The target is an SCP2 domain-containing protein.

Target sequence: MLVFTKEWIEALAASLRENEKYQKSAKGFNSTFQFVVESVPKKGVTKTKSCGLKTPECEETWEGIKTGADFTMTASYETYYKICTGKMNAIVAMTTRKAKVKGNMVKLLKYTSATNNFVEAIQQLPNEFEGDFADM

Starting binder sequence: QFELDADEFAAGEFSNEEEDRAFDELAERFLALMEEYVDERGYDEDEEDEEEEEEFAAEVQEQLEEFQAEMQALARILLALKALS

Predicted starting complex, target first:
Amino acid sequence: MLVFTKEWIEALAASLRENEKYQKSAKGFNSTFQFVVESVPKKGVTKTKSCGLKTPECEETWEGIKTGADFTMTASYETYYKICTGKMNAIVAMTTRKAKVKGNMVKLLKYTSATNNFVEAIQQLPNEFEGDFADM
Amino acid sequence: QFELDADEFAAGEFSNEEEDRAFDELAERFLALMEEYVDERGYDEDEEDEEEEEEFAAEVQEQLEEFQAEMQALARILLALKALS
């Protein structure tokens, strides 16, 4: 399934609801987290995407931009590809500003275990990528 | 010795105001260090030199691992103190 689509965020949310490791490490986080994925036209990804979820409950998901989300992470499709395939650590991307985060970074950094488990859950999905990032 | 799986801890399990502030202080120090580190390098997040980017990311990864170890150590201390009360 293509990453950052409605189908994808719903599948991720369903997976996280049943992920004991994530649920334990994310207890108390209780935040809306939004992904903004910038295009990389030179590499065949011409559309911007956005989606999000309220976590760790993971009963609410959306496509597009939700006004007032607690966290908004903006990065290129290429940066997200690297994070989703384990080639770049998400927290490193955030702290080196390869991924720009609007939100309470102090709170986010207290949940590094949850962040790692969240990314692990993404990596267990049947992710499909576009353009030059398609797995061949 | 008190052995915990600090890799799996949740900050929400330490909801006491003093405990929460202690974790906040660690996170605040790490953020300040990373902002200073980025500023001292003159790193421009929009620049795309792959070799330079990889080297900087590796340096930040080391600092992140140290931060995570500090978080784990704090969690171990707080749990040990709770066990004594």
């Amino acid at each position: 399934m293509l990453v950052f689509t409605k189908e994808w965020i719903e599948a991720l949310a369903a997976s996280l609801r049943e992920n004991e490791k994530y649920q334990k490490s994310a207890k108390g986080f209780n935040s809306t987290f939004q992904f903004v994925v910038e295009s990389v036209p030179k590499k065949g990804v011409t559309k911007t995407k956005s989606c999000g979820l309220k976590t760790p409950e993971c009963e609410e998901t959306w496509e597009g931009i939700k006004t007032g989300a607690d966290f908004t992470m903006t990065a290129s499709y290429e940066t997200y590809y690297k994070i989703c395939t384990g080639k770049m650590n998400a927290i490193v991307a955030m702290t080196t500003r390869k991924a720009k985060v609007k939100g309470n970074m102090v709170k986010l950094l207290k949940y590094t275990s949850a962040t790692n488990n969240f990314v692990e859950a993404i990596q267990q999905l049947p992710n499909e990528f576009e353009g030059d990032f398609a797995d061949m | 010795q008190f052995e915990l799986d600090a890799d799996e801890f949740a900050a929400g399990e330490f909801s006491n105001e003093e405990e929460d502030r202690a974790f906040d202080e660690l996170a605040e120090r790490f953020l300040a260090l990373m902002e200073e580190y980025v500023d001292e390098r003159g790193y421009d997040e929009d620049e795309e030199d792959e070799e330079e980017e990889e080297e900087f990311a590796a340096e930040v990864q080391e600092q992140l691992e140290e931060f995570q170890a500090e978080m784990q150590a704090l969690a171990r201390i707080l749990l040990a103190l709770k066990a004594l009360s």

Every structure and binding outcome here comes from computation rather than measurement.

## Position 56

What does F56->Q do in the binder's second helix? It is predicted to be tolerated. Glutamine rests against target T96 as phenylalanine does, suggesting that this contact needs no aromatic ring. The starting design remains the parent, the best design so far, on which each mutant is built.

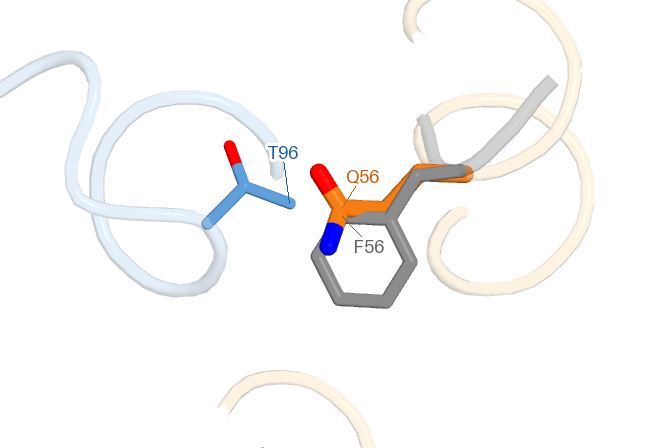
F56->Q beside target T96, with the old side chain gray, the new one orange and target residues blue. Dashes in these pictures mark polar contacts in a single prediction; the description keeps to bonds found in a majority of the models.

## Positions 7 and 31

How does D7->E + L31->I fare? Predicted binding is about the same, so the parent stays. In the binder's opening loop, position 7 loses a backbone hydrogen bond to target S113. In the first helix, isoleucine preserves the hydrophobic contacts with target M105 and L109 and adds V106.

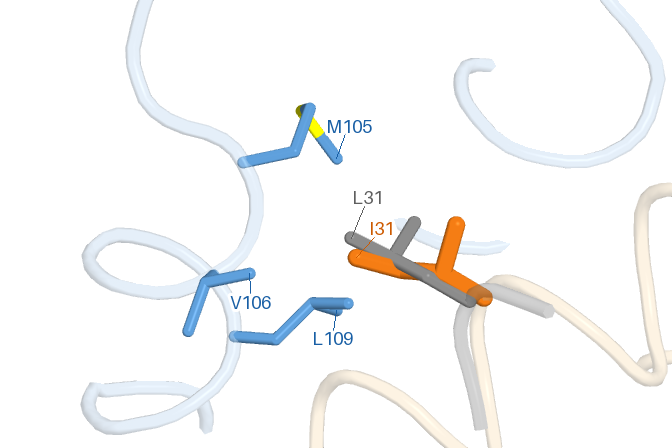
L31->I with target M105, V106 and L109.

## Position 27

What follows from A27->L in the first helix? The mutant is predicted to bind far more weakly and is dropped. Alanine touches target V106, whereas leucine also reaches L109 and K110. The binder shifts, and its opening loop loses contacts with target S25, K27 and K110, so the extra bulk probably does not fit.

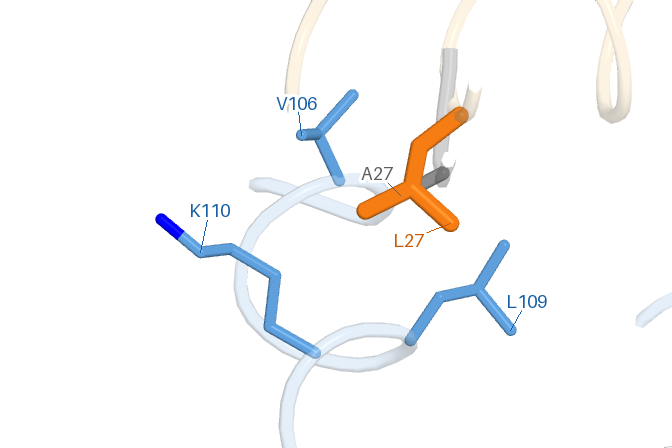
A27->L among target V106, L109 and K110.

## Position 40

Does E40->A matter? Removing this first-helix charge is predicted to be neutral, and the parent is retained. Neither side chain makes a lasting contact with the target, which probably explains the indifference.

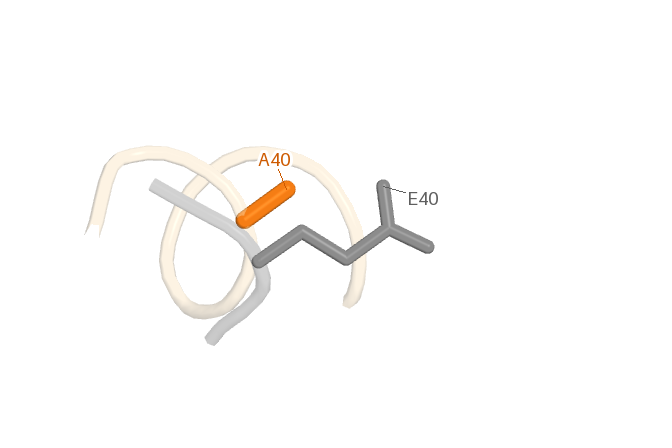
E40->A, with no target residue near enough to draw.

## Positions 30 and 31

What happens with F30->I + L31->F in the first helix? The pair is predicted to be severely damaging and is discarded. In the parent, F30 lies against target T95 and L109, and L31 against M105 and L109. The mutant cannot be placed reliably on the target. Moving the ring may spoil the hydrophobic fit, but neither mutation can be blamed alone.

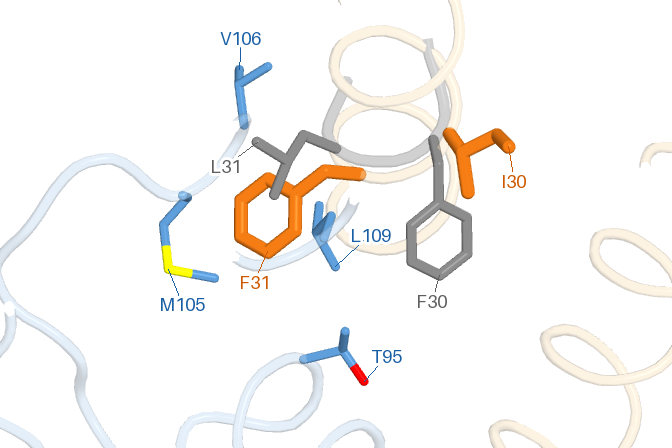
F30->I + L31->F with target T95, M105, V106 and L109.

## Positions 10 and 27

How does A10->S + A27->V compare with the parent? It is predicted to be tolerated, and is not carried forward. The loop serine adds hydrogen bonds to the backbone of target S25 and K27. Valine extends alanine's contact with target V106 to L109 and K110, just as leucine does, so its smaller size may be what lets it fit.

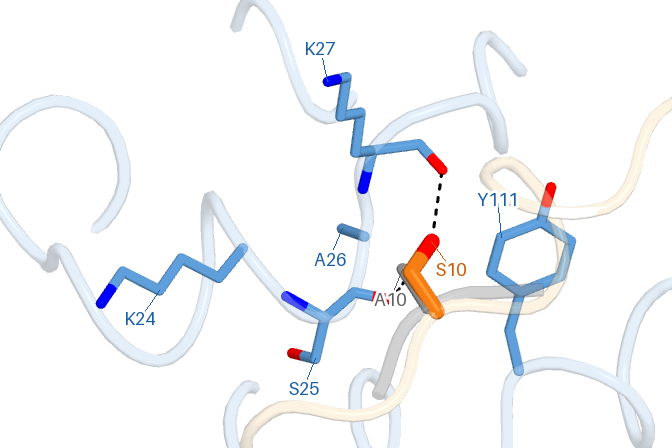
A10->S near target K24, S25, A26, K27 and Y111.

## Positions 64 and 67

What is the effect of L64->R + F67->L in the second helix? It is predicted to weaken binding greatly, so the parent stands. Binder L64 and F67 originally meet target I91 and L109, respectively, while the mutant has no dependable bound arrangement. A charge beside hydrophobic I91 is a plausible cause, though the loss of the ring may also contribute.

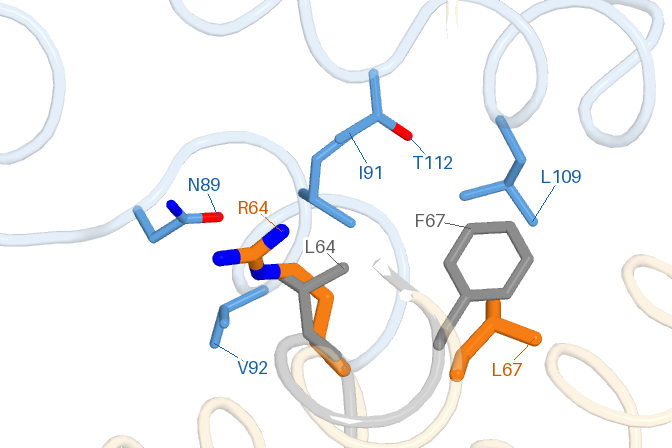
L64->R + F67->L with target N89, I91, V92, L109 and T112.

## Position 8

Does E8->S in the opening loop alter binding? Little change is predicted, and the parent stays. Glutamate leans on target K21 and serine on K24 instead, apparently an even trade.

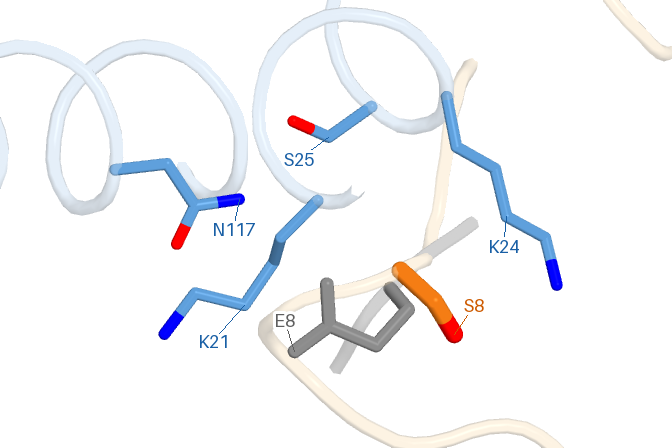
E8->S near target K21, K24, S25 and N117.

## Positions 45 and 60

What comes of E45->V + V60->H? This mutant is predicted to bind more weakly and is set aside. In the loop between the helices, position 45 loses its contact with target K100. Histidine in the second helix keeps valine's partners, target V92 and T96, but binder Q61 parts from V92. A larger, polar ring may suit this patch poorly, although the two effects are not separated.

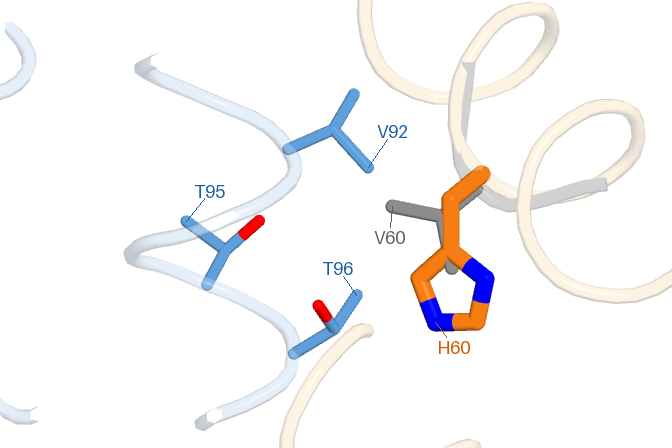
V60->H facing target V92, T95 and T96.

## Position 47

What does E47->Q do in the connecting loop? It is predicted to leave binding essentially unchanged and is not adopted. Neither the acid nor the amide engages the target steadily.

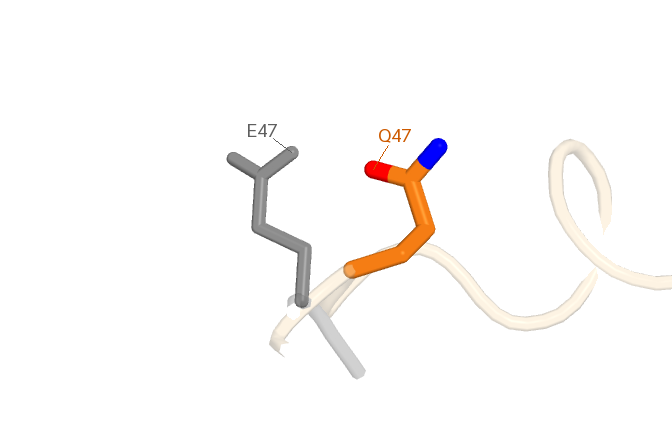
E47->Q, with no target residue within drawing range.

## Positions 8 and 45

How does E8->T + E45->P fare? These loop mutations are predicted to be advantageous together, and the mutant becomes the parent. Threonine touches target K24 as well as K21. Position 45 leaves target K100 to nestle against K98 and form a backbone hydrogen bond with it.

Elsewhere, binder D7 and Q68 gain hydrogen bonds to target N117 and T112, and binder E13 gains a salt bridge to target K27, while some packing is lost. Proline may steady its loop, but the credit belongs to the pair.

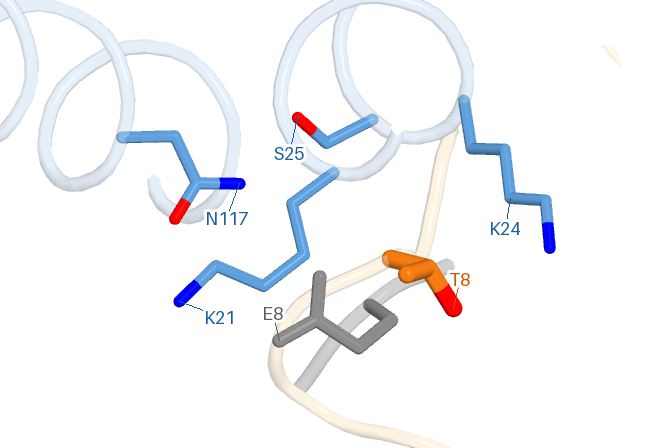
E8->T near target K21, K24, S25 and N117.

## Position 67

What happens with F67->H in the second helix? It is predicted to be tolerated, without displacing the new parent. Phenylalanine's packing against target L109 gives way to a hydrogen bond with that residue's backbone, which may compensate.

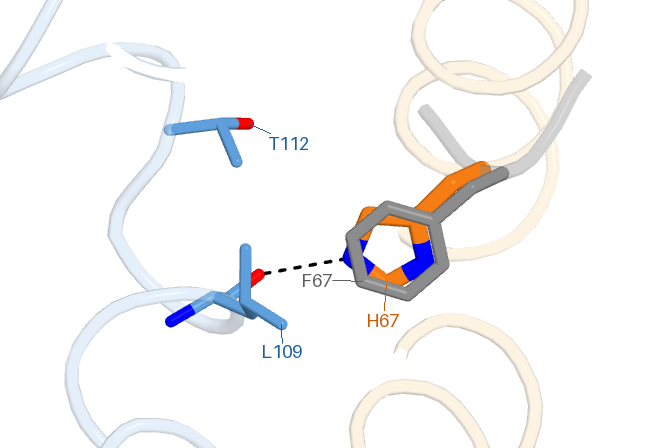
F67->H beside target L109 and T112.

## Position 39

Does D39->E in the first helix make a difference? Predicted binding holds steady, and the parent is kept. The longer acid loses aspartate's salt bridge to target R97, suggesting that this pairing contributes little.

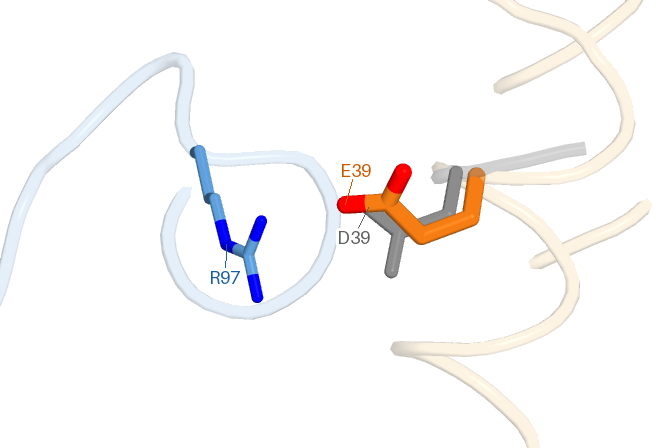
D39->E with target R97.

## Positions 9 and 27

What is the result of F9->Y + A27->S? The pair is predicted to be damaging and is dropped. Serine still touches target V106 and adds a hydrogen bond to its backbone. Tyrosine presses on target S113, which phenylalanine only grazes, but the opening loop loses backbone hydrogen bonds to target S113 and N117. Either the disturbed loop or a polar group beside V106 could be responsible.

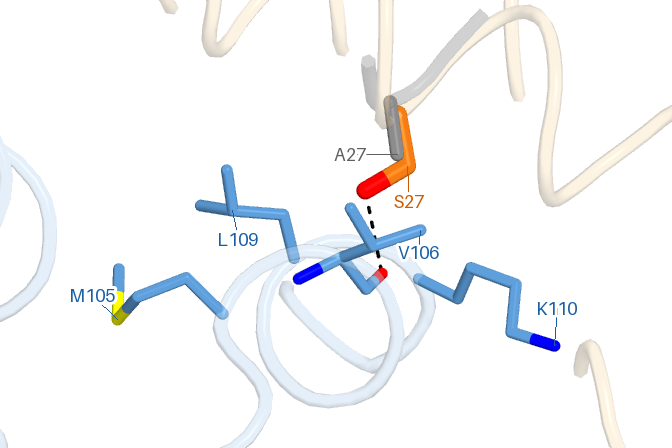
A27->S among target M105, V106, L109 and K110.

## Position 53

How does E53->I in the second helix compare? It is predicted to bind about as tightly as the parent, which stays. Target K98 loses both its salt bridge with this position and its hydrogen bond with binder P45. A new salt bridge from binder E50 to target K82 may offset that.

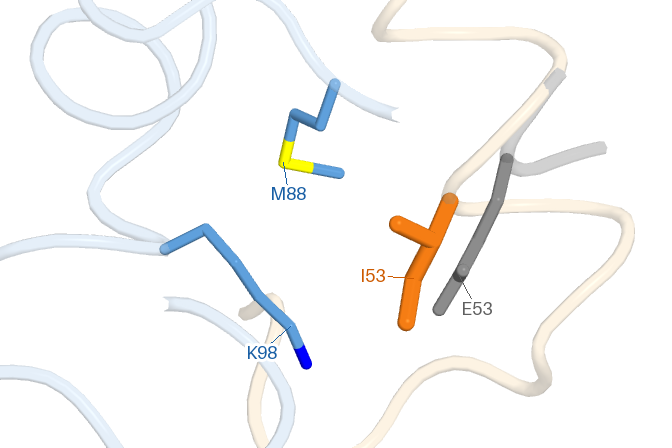
E53->I near target M88 and K98.

## Position 68

Does Q68->S in the second helix change anything? The mutation is predicted to be neutral and is left behind. Glutamine hydrogen-bonds to target T112, which the shorter serine scarcely reaches, so that bond appears dispensable.

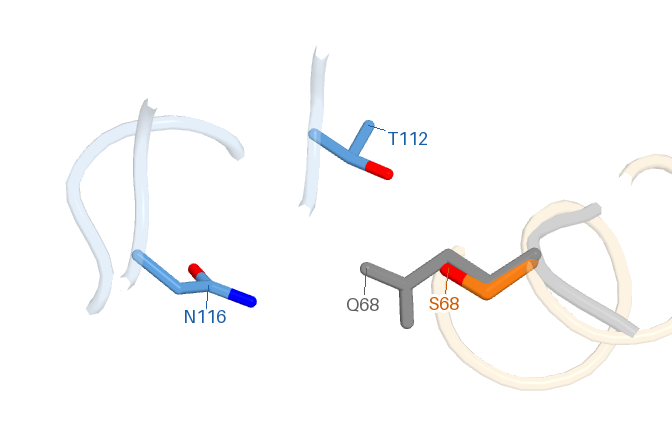
Q68->S with target T112 and N116.

## Positions 23 and 53

What follows from F23->W + E53->L, one in each helix? Together they are predicted to weaken binding, and the parent remains. Tryptophan keeps phenylalanine's contact with target K110, but binder D20 loses its salt bridge to that lysine. Leucine gives up the bridge to target K98. Since isoleucine is tolerated at 53, the bulky tryptophan is a reasonable suspect, though it is not tested alone.

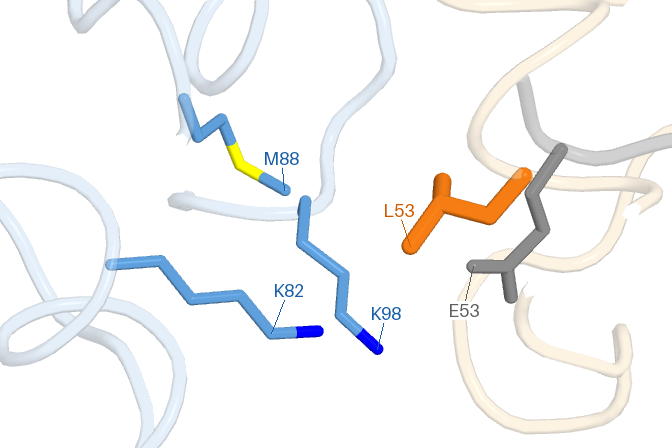
E53->L near target K82, M88 and K98.

## Position 57

What does A57->F do in the second helix? It is predicted to strengthen binding and is kept. Alanine only brushes target V92, whereas the ring lies against M88, V92, T96 and K98, probably filling unused space over a largely nonpolar surface. Binder Y43 also gains contact with target T96, and binder E50 forms a salt bridge with target K82.

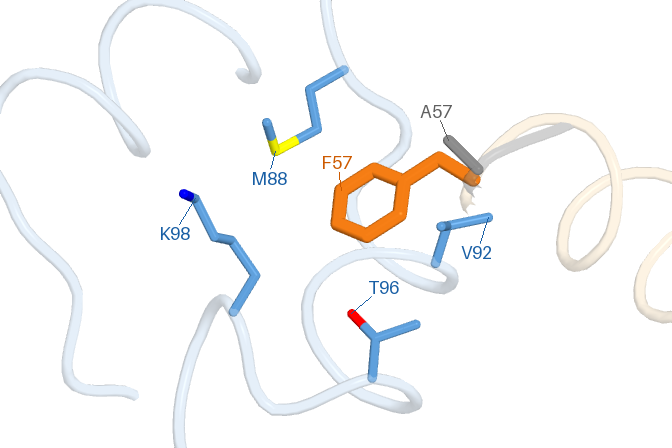
A57->F among target M88, V92, T96 and K98.

## What this target wants

The best design overall carries E8->T + E45->P + A57->F and is predicted to bind far more tightly than the starting design, with a confidently modelled interface.

Final binder sequence: QFELDADTFAAGEFSNEEEDRAFDELAERFLALMEEYVDERGYDPDEEDEEEEEEFFAEVQEQLEEFQAEMQALARILLALKALS

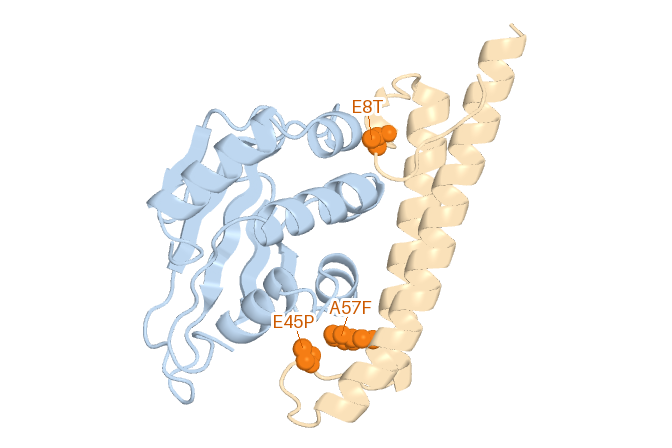
The final complex, with the target pale blue, the binder pale orange and the side chains of E8->T + E45->P + A57->F as orange spheres.

The predictions favor a hydrophobic face shared by the two helices. Binder A27, F30 and L31 cover target M105, V106 and L109, while binder F57, V60 and L64 cover target M88, I91, V92 and T96. Size preferences are local: position 57 benefits from an aromatic ring, whereas position 27 suits a small nonpolar residue, alanine or valine.

Around that face, the predictions favor threonine at 8 together with proline at 45, an opening loop that keeps its backbone hydrogen bonds, and binder D20, F23 and D24 gathered around target K110. Binder positions 39, 40, 47, 53, 56, 67 and 68 each accept a substitution with little predicted effect.

The clearest thing to avoid is leucine at 27. The predictions also disfavor F30->I + L31->F and L64->R + F67->L strongly, and E45->V + V60->H, F9->Y + A27->S and F23->W + E53->L less severely. Those verdicts apply to pairs, but they suggest caution about adding bulk, polarity or charge where the binder already fits closely.